The target is the bacterial small ribosomal subunit protein uS5.

Target sequence: MAEQQGGPGRGGQQQRGRGGGRGRGPRRDRDQQKSDLLEQVVHINRSSKVVKGGRRFSFSAIMAVGDGKGKVGVGLGKANEIADAIRKAGEVAKKNMITIPMVGGTIPHEVIGRFGAGRVLLKPAAPGTGVIAAGGVRAILTVAGVHDILTKQLGSNNPHNVVKAAMVGIKSLRTVEQVAARRGLKVREVYGLRGQAKE

Starting minibinder sequence: MPWNRTLEVDDESMSADEIVERVKRELDRAKRGETVTLLVPVRNSKLFIELLTKLDKEALQYVESIETVDVDGVEEQRLVFRKIAQ

Predicted starting complex, target first:
Amino acid sequence: MAEQQGGPGRGGQQQRGRGGGRGRGPRRDRDQQKSDLLEQVVHINRSSKVVKGGRRFSFSAIMAVGDGKGKVGVGLGKANEIADAIRKAGEVAKKNMITIPMVGGTIPHEVIGRFGAGRVLLKPAAPGTGVIAAGGVRAILTVAGVHDILTKQLGSNNPHNVVKAAMVGIKSLRTVEQVAARRGLKVREVYGLRGQAKE
Amino acid sequence: MPWNRTLEVDDESMSADEIVERVKRELDRAKRGETVTLLVPVRNSKLFIELLTKLDKEALQYVESIETVDVDGVEEQRLVFRKIAQ
Repeated sequence: MAEQQGGPGRGGQQQRGRGGGRGRGPRRDRDQQKSDLLEQVVHINRSSKVVKGGRRFSFSAIMAVGDGKGKVGVGLGKANEIADAIRKAGEVAKKNMITIPMVGGTIPHEVIGRFGAGRVLLKPAAPGTGVIAAGGVRAILTVAGVHDILTKQLGSNNPHNVVKAAMVGIKSLRTVEQVAARRGLKVREVYGLRGQAKE
Repeated sequence: MPWNRTLEVDDESMSADEIVERVKRELDRAKRGETVTLLVPVRNSKLFIELLTKLDKEALQYVESIETVDVDGVEEQRLVFRKIAQ
């Protein structure tokens, strides 16, 4: 499928008034995800140094970015001005986006993500449970579009370690197909073994 | 007893500049230990980022926390400032 990268949507409101394209909505498989991206600031840290002439400030920002449809990334940015820290963090987050293997509105199995002293438990949950998470973990899951999940921070509450630990856990999730291939089972048999993994 | 104020942002009625000025006024009026809280819907993440980029360094020194919360079914970014002694 050829992409229309050249036109960055100038010429007014860009409406996608063209019939067929309009029927499918604006979603495409590449840059259109970025036009619909959700972004959240997970954490801002300001540090200062006492130097000969007073204090100097620097900022760090942690950003979570996602499409609300299973893709999510996080990024850290540092700069002398808050706007630059946020922009850098967002660029890193967009470059590092991954896809969560979703089962309905939840994840397929339990994992614990670890990074540094951070440890984050992620558990599947039934429809209607909602996102049980705090802080940066909630931000990640919200922009990713996870609707039902249970989480717990088991280790350090350092925001950077927590966010990275959550992403490590997400990266380690296996789809049902990956589980079946490893066990030599058909996908259908894996569903039966889990009992609750139906459509 | 501490006076804490919550500003729920309505993105269709206020610009980022108006919100920043409101935050500055509330922080000027706040006594030490009191908080000002902003709630901005997650779907309006551009406004939230614009607010952060327009706050000056004095206001940013008061930032205590940023969290994503569910308020009556609406996902909100919650920014809390706590007035501290300078």

Every structure and outcome here comes from computation, and no affinity has been measured.

## Design 1

Is Ser45Met/Phe48Tyr expected to raise or lower the starting binder's affinity? It is expected to lower it, so the pair is dropped.

In the binder's second helix, Ser45 contacts target Glu39 and hydrogen-bonds to its backbone, while Phe48 rests on target Val41. The variant cannot be placed reliably on the target. Losing serine's hydroxyl or adding one beside a hydrophobic valine could each be responsible.

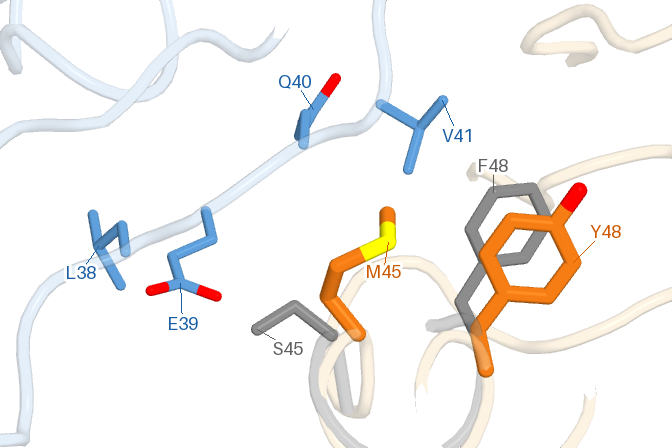
Ser45Met/Phe48Tyr near target Glu39, Gln40 and Val41, with old side chains in gray, new ones in orange and target residues in blue. Dashes in these pictures mark polar contacts in a single prediction; the text goes by what most predictions agree on, which may be fewer bonds.

## Design 2

If the starting binder acquires Val63Ile/Ile66Tyr, which way does predicted binding move? Upward, making this the best design so far.

On the binder's third strand, Ile66 touches target Val41 and Ile44. Tyrosine adds target Val42 and a hydrogen bond to the Val41 backbone, so its broad ring probably covers this strand better. Loop residue 63 goes from no lasting contact to grazing target Arg46. Elsewhere, binder Gln61 gains contacts with target Arg46 and Phe57, while binder Leu52 and Thr68 lose some of theirs.

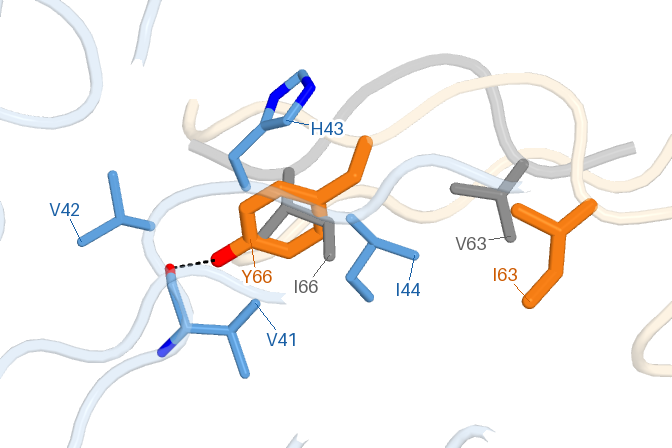
Ile66Tyr/Val63Ile, with target Val41, Val42, His43 and Ile44.

## Design 3

Is predicted binding preserved in the Phe48Arg/Leu52Val variant? No, it is greatly reduced, and both mutations are discarded.

These second-helix residues form a hydrophobic face, with Phe48 against target Val41 and Leu52 against target Ile44 and Ile86. No dependable binding arrangement emerges for the variant. Arginine brings charge to a greasy surface and valine has less reach than leucine, so either could do harm.

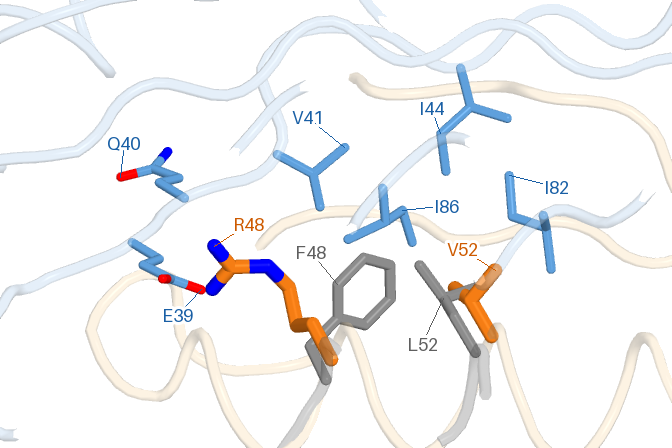
Leu52Val/Phe48Arg laid onto the earlier design's pose, with target Val41, Ile44, Ile82 and Ile86.

## Design 4

Does Thr68Ile cost anything in modelled binding? No, it gains binding and is carried forward.

Thr68, on the binder's third strand, only brushes target Gln40, Gly135 and Arg138. Isoleucine settles against Gly135, where the absence of a side chain plausibly leaves room for a larger nonpolar group. Binder Ile49 also gains contact with target Val41, the backbone of binder Ile63 hydrogen-bonds to target Arg46, and binder Gln77 hydrogen-bonds to target Gln40.

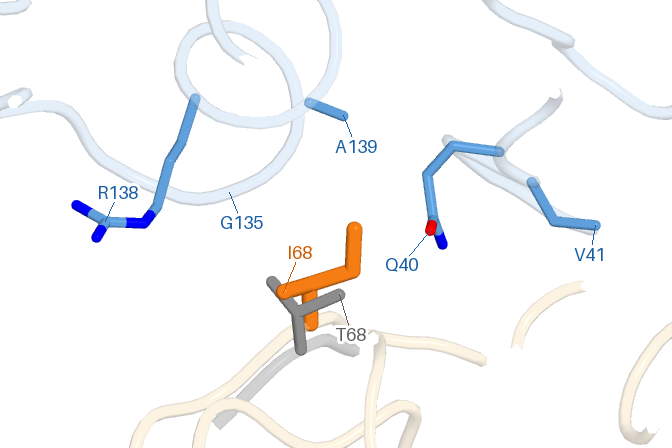
Thr68Ile among target Gln40, Gly135, Arg138 and Ala139.

## Design 5

Does Val42Phe/Leu51Ala do anything to predicted binding? Yes, it strengthens it, and both mutations stay.

The binder's Val42, in a loop, scarcely reaches target Gln40. As the binder repositions, phenylalanine lies against Gln40 and the target's helical residues Arg138, Ala139 and Thr142. Binder position 51 makes no persistent contact with either side chain, so the ring bridging strand and helix is the likelier source of the gain.

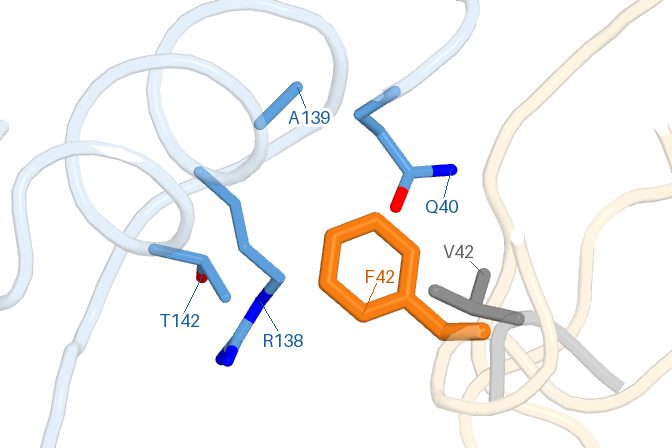
Val42Phe beside target Gln40, Arg138, Ala139 and Thr142.

## Design 6

Is Ser45Gln/Leu52Met expected to enhance or reduce affinity? It is expected to reduce it sharply, and neither mutation is kept.

The binder moves, and Gln45 trades serine's hydrogen bond to the target Glu39 backbone for bonds to target Gln40 and the Val41 backbone. Meanwhile, Leu52's firm contact with target Ile44 and Ile86 gives way to methionine's light touch on Ile82 and Ile86. The new polar bonds may be poor compensation for looser hydrophobic packing.

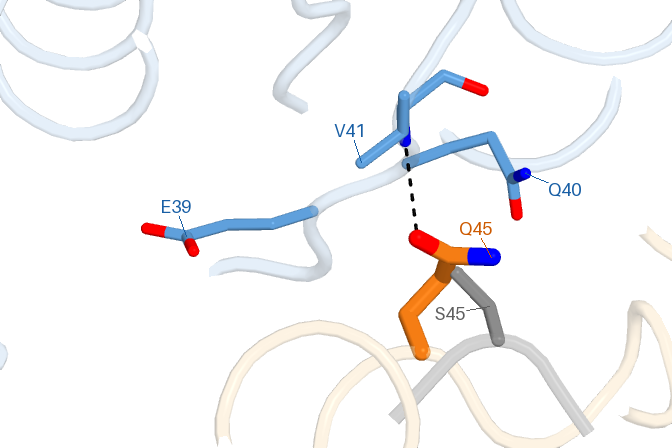
Ser45Gln next to target Glu39, Gln40 and Val41.

## Design 7

Suppose the best design so far acquires Lys57Arg/Gln61Val: where does predicted binding go? Steeply downward, so the pair is set aside.

Both sit in the binder's third helix. Lys57 only skims target Glu81, but Gln61 lies against target Phe57 and hydrogen-bonds through its backbone to target Arg46. Neither replacement holds a contact. The binder settles differently, gaining contacts through its Asp56 and Tyr62 but losing hydrophobic ones through its Leu52 and Leu60. Gln61 may help keep this helix seated.

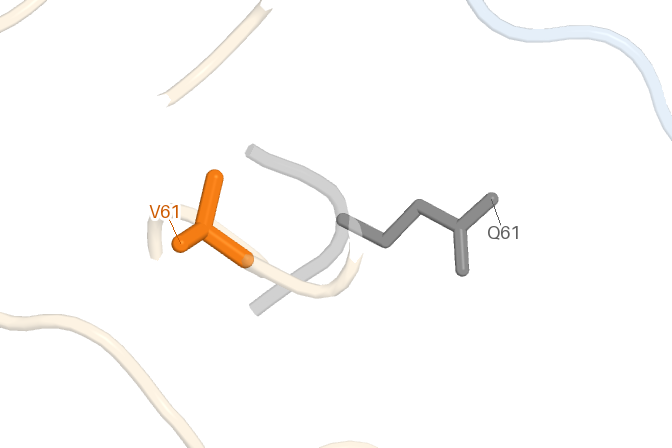
Gln61Val, with the old binder laid onto the new pose and no target residue close enough to draw.

## Design 8

Does the Glu12Leu/Leu52Tyr variant retain its predicted binding? No, much of it is lost, and the variant is dropped.

The binder's Glu12 lies in a loop with no regular target contact, whereas Leu52 nestles against target Ile44 and Ile86. The variant's placement is too uncertain to read contacts from. A bulky ring with a polar tip probably fits poorly between these isoleucines, though Glu12Leu cannot be cleared.

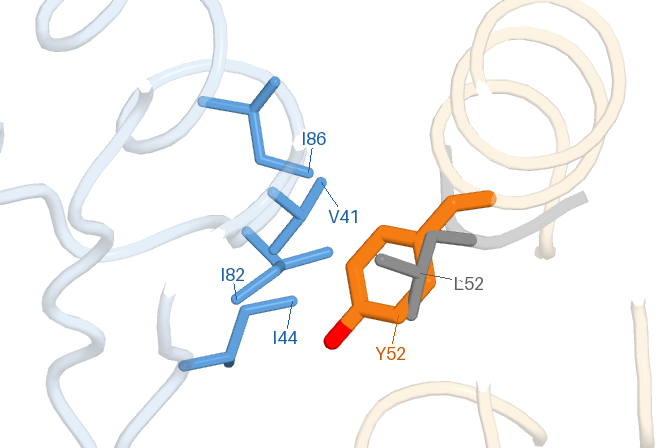
Leu52Tyr with target Val41, Ile44, Ile82 and Ile86.

## Design 9

Does Ser45Asn/Tyr66Val carry a cost in computed binding? Yes, a large one, so the best design so far stands.

Binder Tyr66 spans target Val41 through Ile44. Valine reaches only Ile44, though the two backbones form a hydrogen bond. Asn45 keeps serine's bond to the target Glu39 backbone and adds others to Gln40 and the Val41 backbone. However, the binder is displaced and its Leu52 leaves target Ile44 and Ile86. Again, extra hydrogen bonds seem unable to replace lost packing.

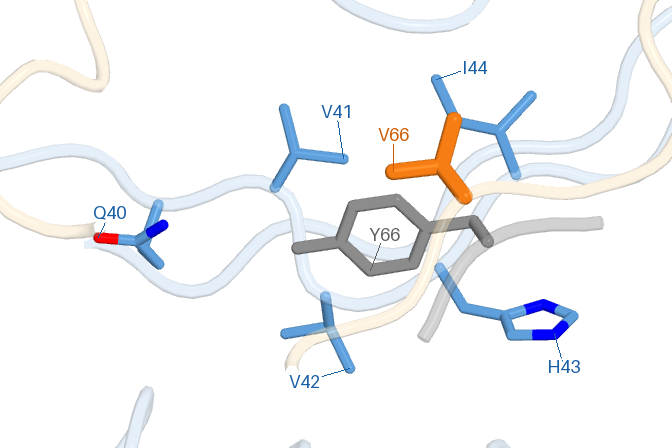
Tyr66Val along the target strand from Gln40 to Ile44.

## Design 10

Does Phe42Asn/Phe48Leu affect predicted binding at all? Yes, it weakens it greatly, and both phenylalanines remain.

Binder Asn42 hydrogen-bonds to target Gln40 but gives up the ring's contacts with Arg138, Ala139 and Thr142. Leu48 fails to hold target Val41 as Phe48 does. In the altered arrangement, binder Leu52 loses target Ile44 and binder Leu60 loses target Phe59, suggesting that the rings help seat the wider interface.

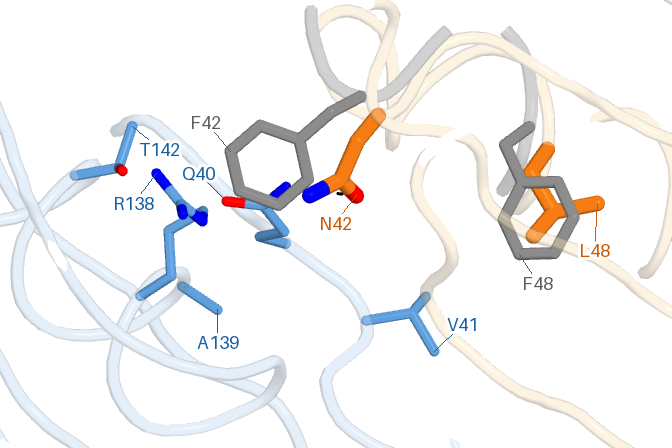
Phe42Asn/Phe48Leu near target Gln40, Val41, Arg138, Ala139 and Thr142.

## Design 11

Should Glu12Pro/Leu52Phe be expected to raise or lower affinity? It is expected to lower it considerably, so it is not adopted.

Binder position 12 stays out of contact. Phe52 keeps leucine's target partners, Ile44 and Ile86, and adds Ile82, but the binder shifts and its Ile63 backbone loses the hydrogen bond to target Arg46. The contacts explain little of so large a drop. The ring may wedge the surfaces apart, or proline may strain the binder's loop.

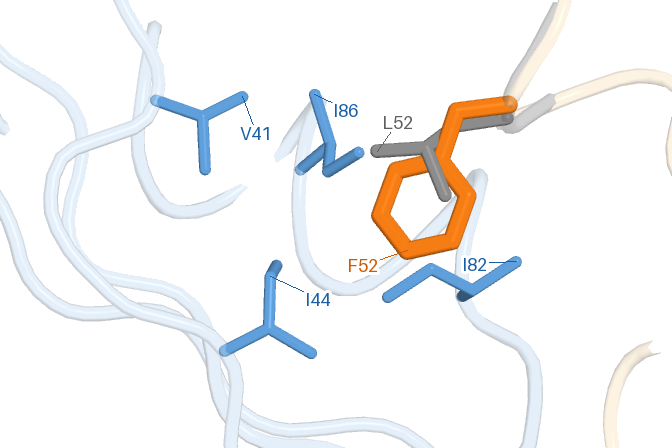
Leu52Phe facing target Val41, Ile44, Ile82 and Ile86.

## Design 12

If the best design so far takes on Tyr66Met, which way does modelled binding move? Downward, so tyrosine stays.

Binder Met66 still touches target Val41, His43 and Ile44, and forms a backbone-to-backbone hydrogen bond with Ile44. It loses target Val42 and the bond to the Val41 backbone, and the binder changes position. A flexible chain appears to cover this strand less well than a flat ring.

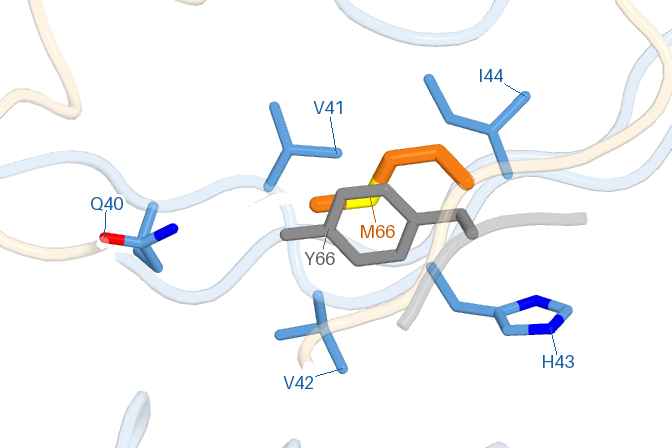
Tyr66Met against target Val41, Val42, His43 and Ile44.

## Design 13

Is predicted binding preserved with Phe42Asn alone? No, it is reduced, and the mutation is dropped.

The binder again moves, exchanging the ring's contacts with target Gln40, Arg138, Ala139 and Thr142 for a hydrogen bond to Gln40. This isolates the value of phenylalanine over a small polar residue here. The decline is milder than in design 10, implying that Phe48Leu adds harm of its own there.

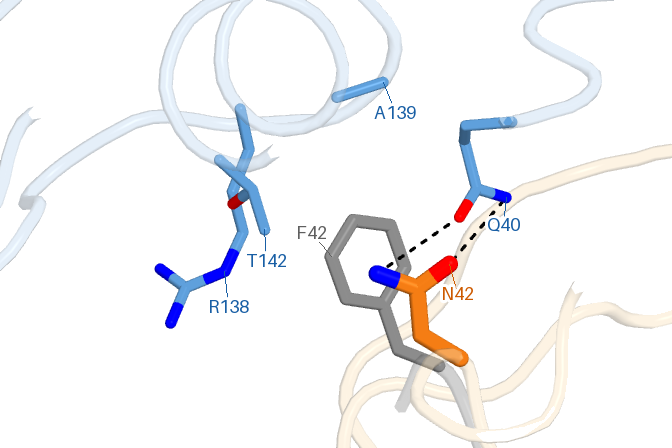
Phe42Asn with target Gln40, Arg138, Ala139 and Thr142.

## Design 14

Does Gln61Met cost any predicted binding? Yes, a great deal, so glutamine is retained.

Methionine is similar in length, yet loses both the contact with target Phe57 and the backbone hydrogen bond to target Arg46. The binder resettles with its Asp56 against target Ile82 and Ala83, while its Phe42, Phe48 and Leu52 each lose a partner. Valine at 61 accompanies a similar rearrangement, which suggests that this position needs a polar tip.

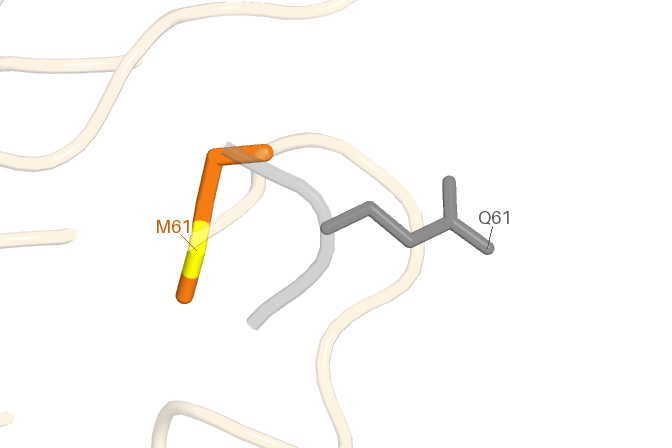
Gln61Met, with the old binder laid onto the new pose and no target residue near enough to show.

## Design 15

Does Ser45Pro/Thr53Ile change computed binding? Yes, it strengthens it, giving a new best design so far.

With the binder repositioned, Pro45 rests against target Glu39 and Gln40 without serine's hydrogen bond to the Glu39 backbone, so that bond is dispensable here. Compact, rigid proline may steady this early part of the second helix. Further along, Ile53 keeps threonine's contact with target Ala83 and offers it a more hydrophobic surface. Either mutation could supply the gain.

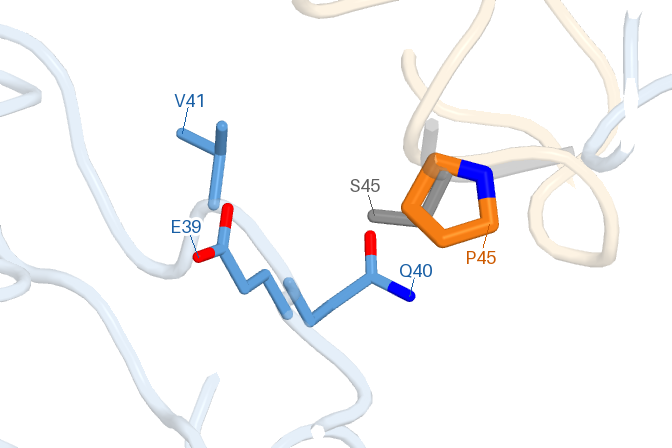
Ser45Pro beside target Glu39, Gln40 and Val41.

## Design 16

Is Glu34Asp/Glu75Val expected to enhance or reduce affinity? It is expected to enhance it, and both mutations are carried forward.

On the binder's fourth strand, Glu75 lies against target Arg138 and forms a salt bridge with it. Valine keeps the contact without the charge, and the binder's placement changes. Position 34, on the binder's second strand, has no stable contact before or after. The contacts do not explain the gain, although valine generally suits strands and exposed salt bridges often contribute little.

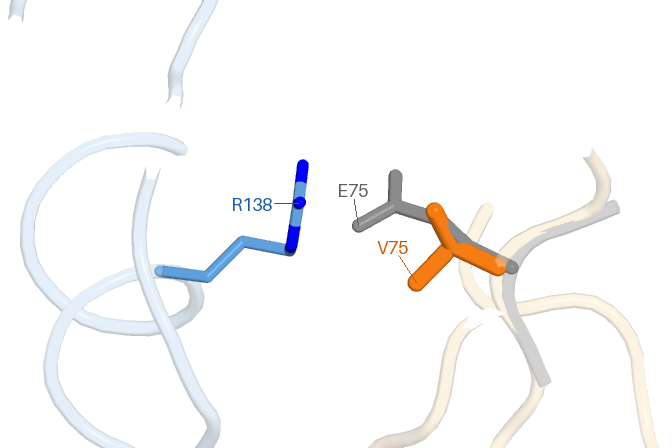
Glu75Val next to target Arg138.

## Design 17

Were the best design so far to acquire Glu50Thr/Tyr66Phe, where would predicted binding go? Probably nowhere; it stays about level, and the pair is not adopted.

Binder Phe66 covers target Val41 through Ile44 as tyrosine does, but lacks the hydrogen bond to the Val41 backbone. Position 50, in the binder's second helix, makes no lasting contact either way. Together with the methionine result, this suggests that the ring matters more than its hydroxyl.

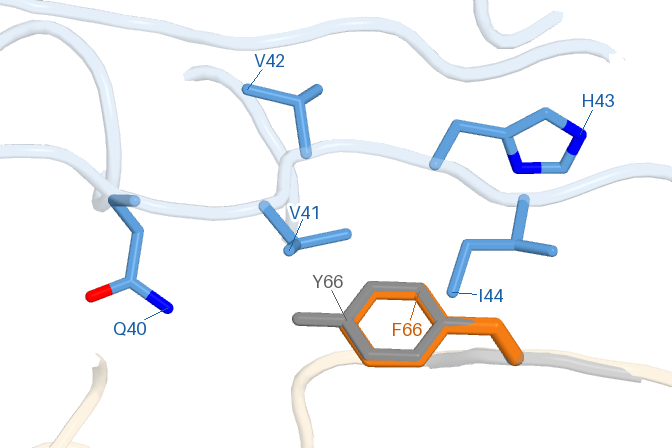
Tyr66Phe over target Val41, Val42, His43 and Ile44.

## Design 18

Is modelled binding preserved in the Leu60Val/Gln61Lys variant? Yes, essentially, but with no clear gain it is not kept.

Binder Val60 retains leucine's contacts with target Phe59 and Ile82. Lys61 loses target Phe57 but keeps the backbone hydrogen bond to target Arg46, while binder Phe48, Leu52 and Ile63 each shed a contact. Unlike valine and methionine, lysine is both long and polar at its tip, which may be why it is tolerated.

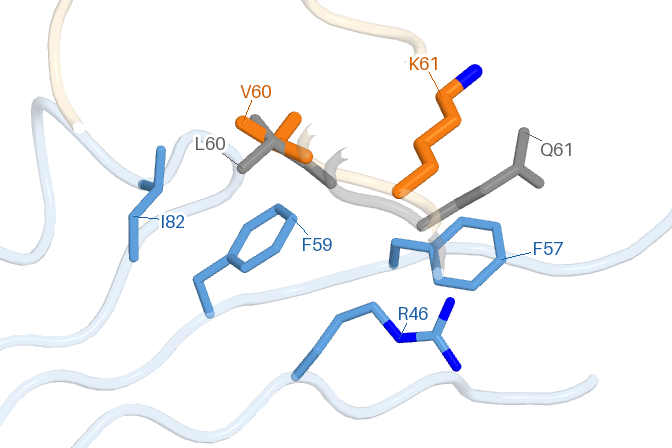
Leu60Val/Gln61Lys with target Arg46, Phe57, Phe59 and Ile82.

## What the target wants

The best design overall is design 16, which is predicted to bind far better than the start. It carries Glu34Asp/Val42Phe/Ser45Pro/Leu51Ala/Thr53Ile/Val63Ile/Ile66Tyr/Thr68Ile/Glu75Val.

Final sequence: MPWNRTLEVDDESMSADEIVERVKRELDRAKRGDTVTLLVPFRNPKLFIEALIKLDKEALQYIESYEIVDVDGVVEQRLVFRKIAQ

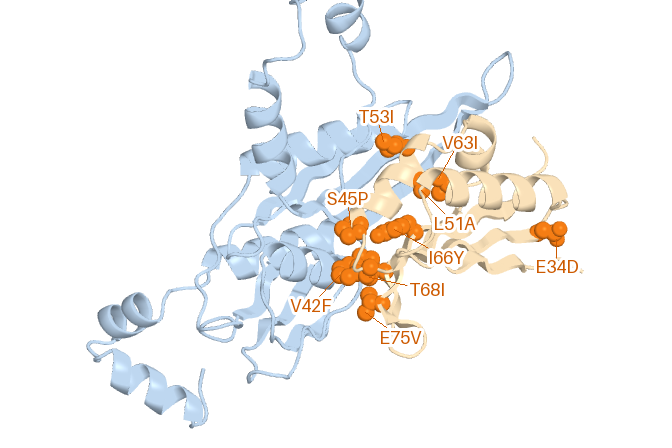
The whole final complex, with the target in pale blue, the binder in pale orange and side chains that differ from the start as orange spheres.

The predictions favor a largely hydrophobic binder face. They prefer an aromatic ring at binder position 66, along target Val41 to Ile44, and phenylalanine at 42, between target Gln40 and the helix bearing Arg138. Binder Phe48 and Leu52 cover target Val41, Ile44, Ile82 and Ile86, and every design replacing either fares worse, though always alongside another mutation.

Around this core, the predictions favor isoleucine at 68 against target Gly135, an aliphatic residue at 60 against target Phe59 and Ile82, and a long, polar-tipped residue at 61 near target Arg46. Pro45, Ile53 and Val75 also suit the binder, on evidence from paired mutations only.

The predictions discourage nonpolar replacements at binder position 61, resizing Leu52, and giving up the rings at 42, 48 or 66, even when new hydrogen bonds come in exchange.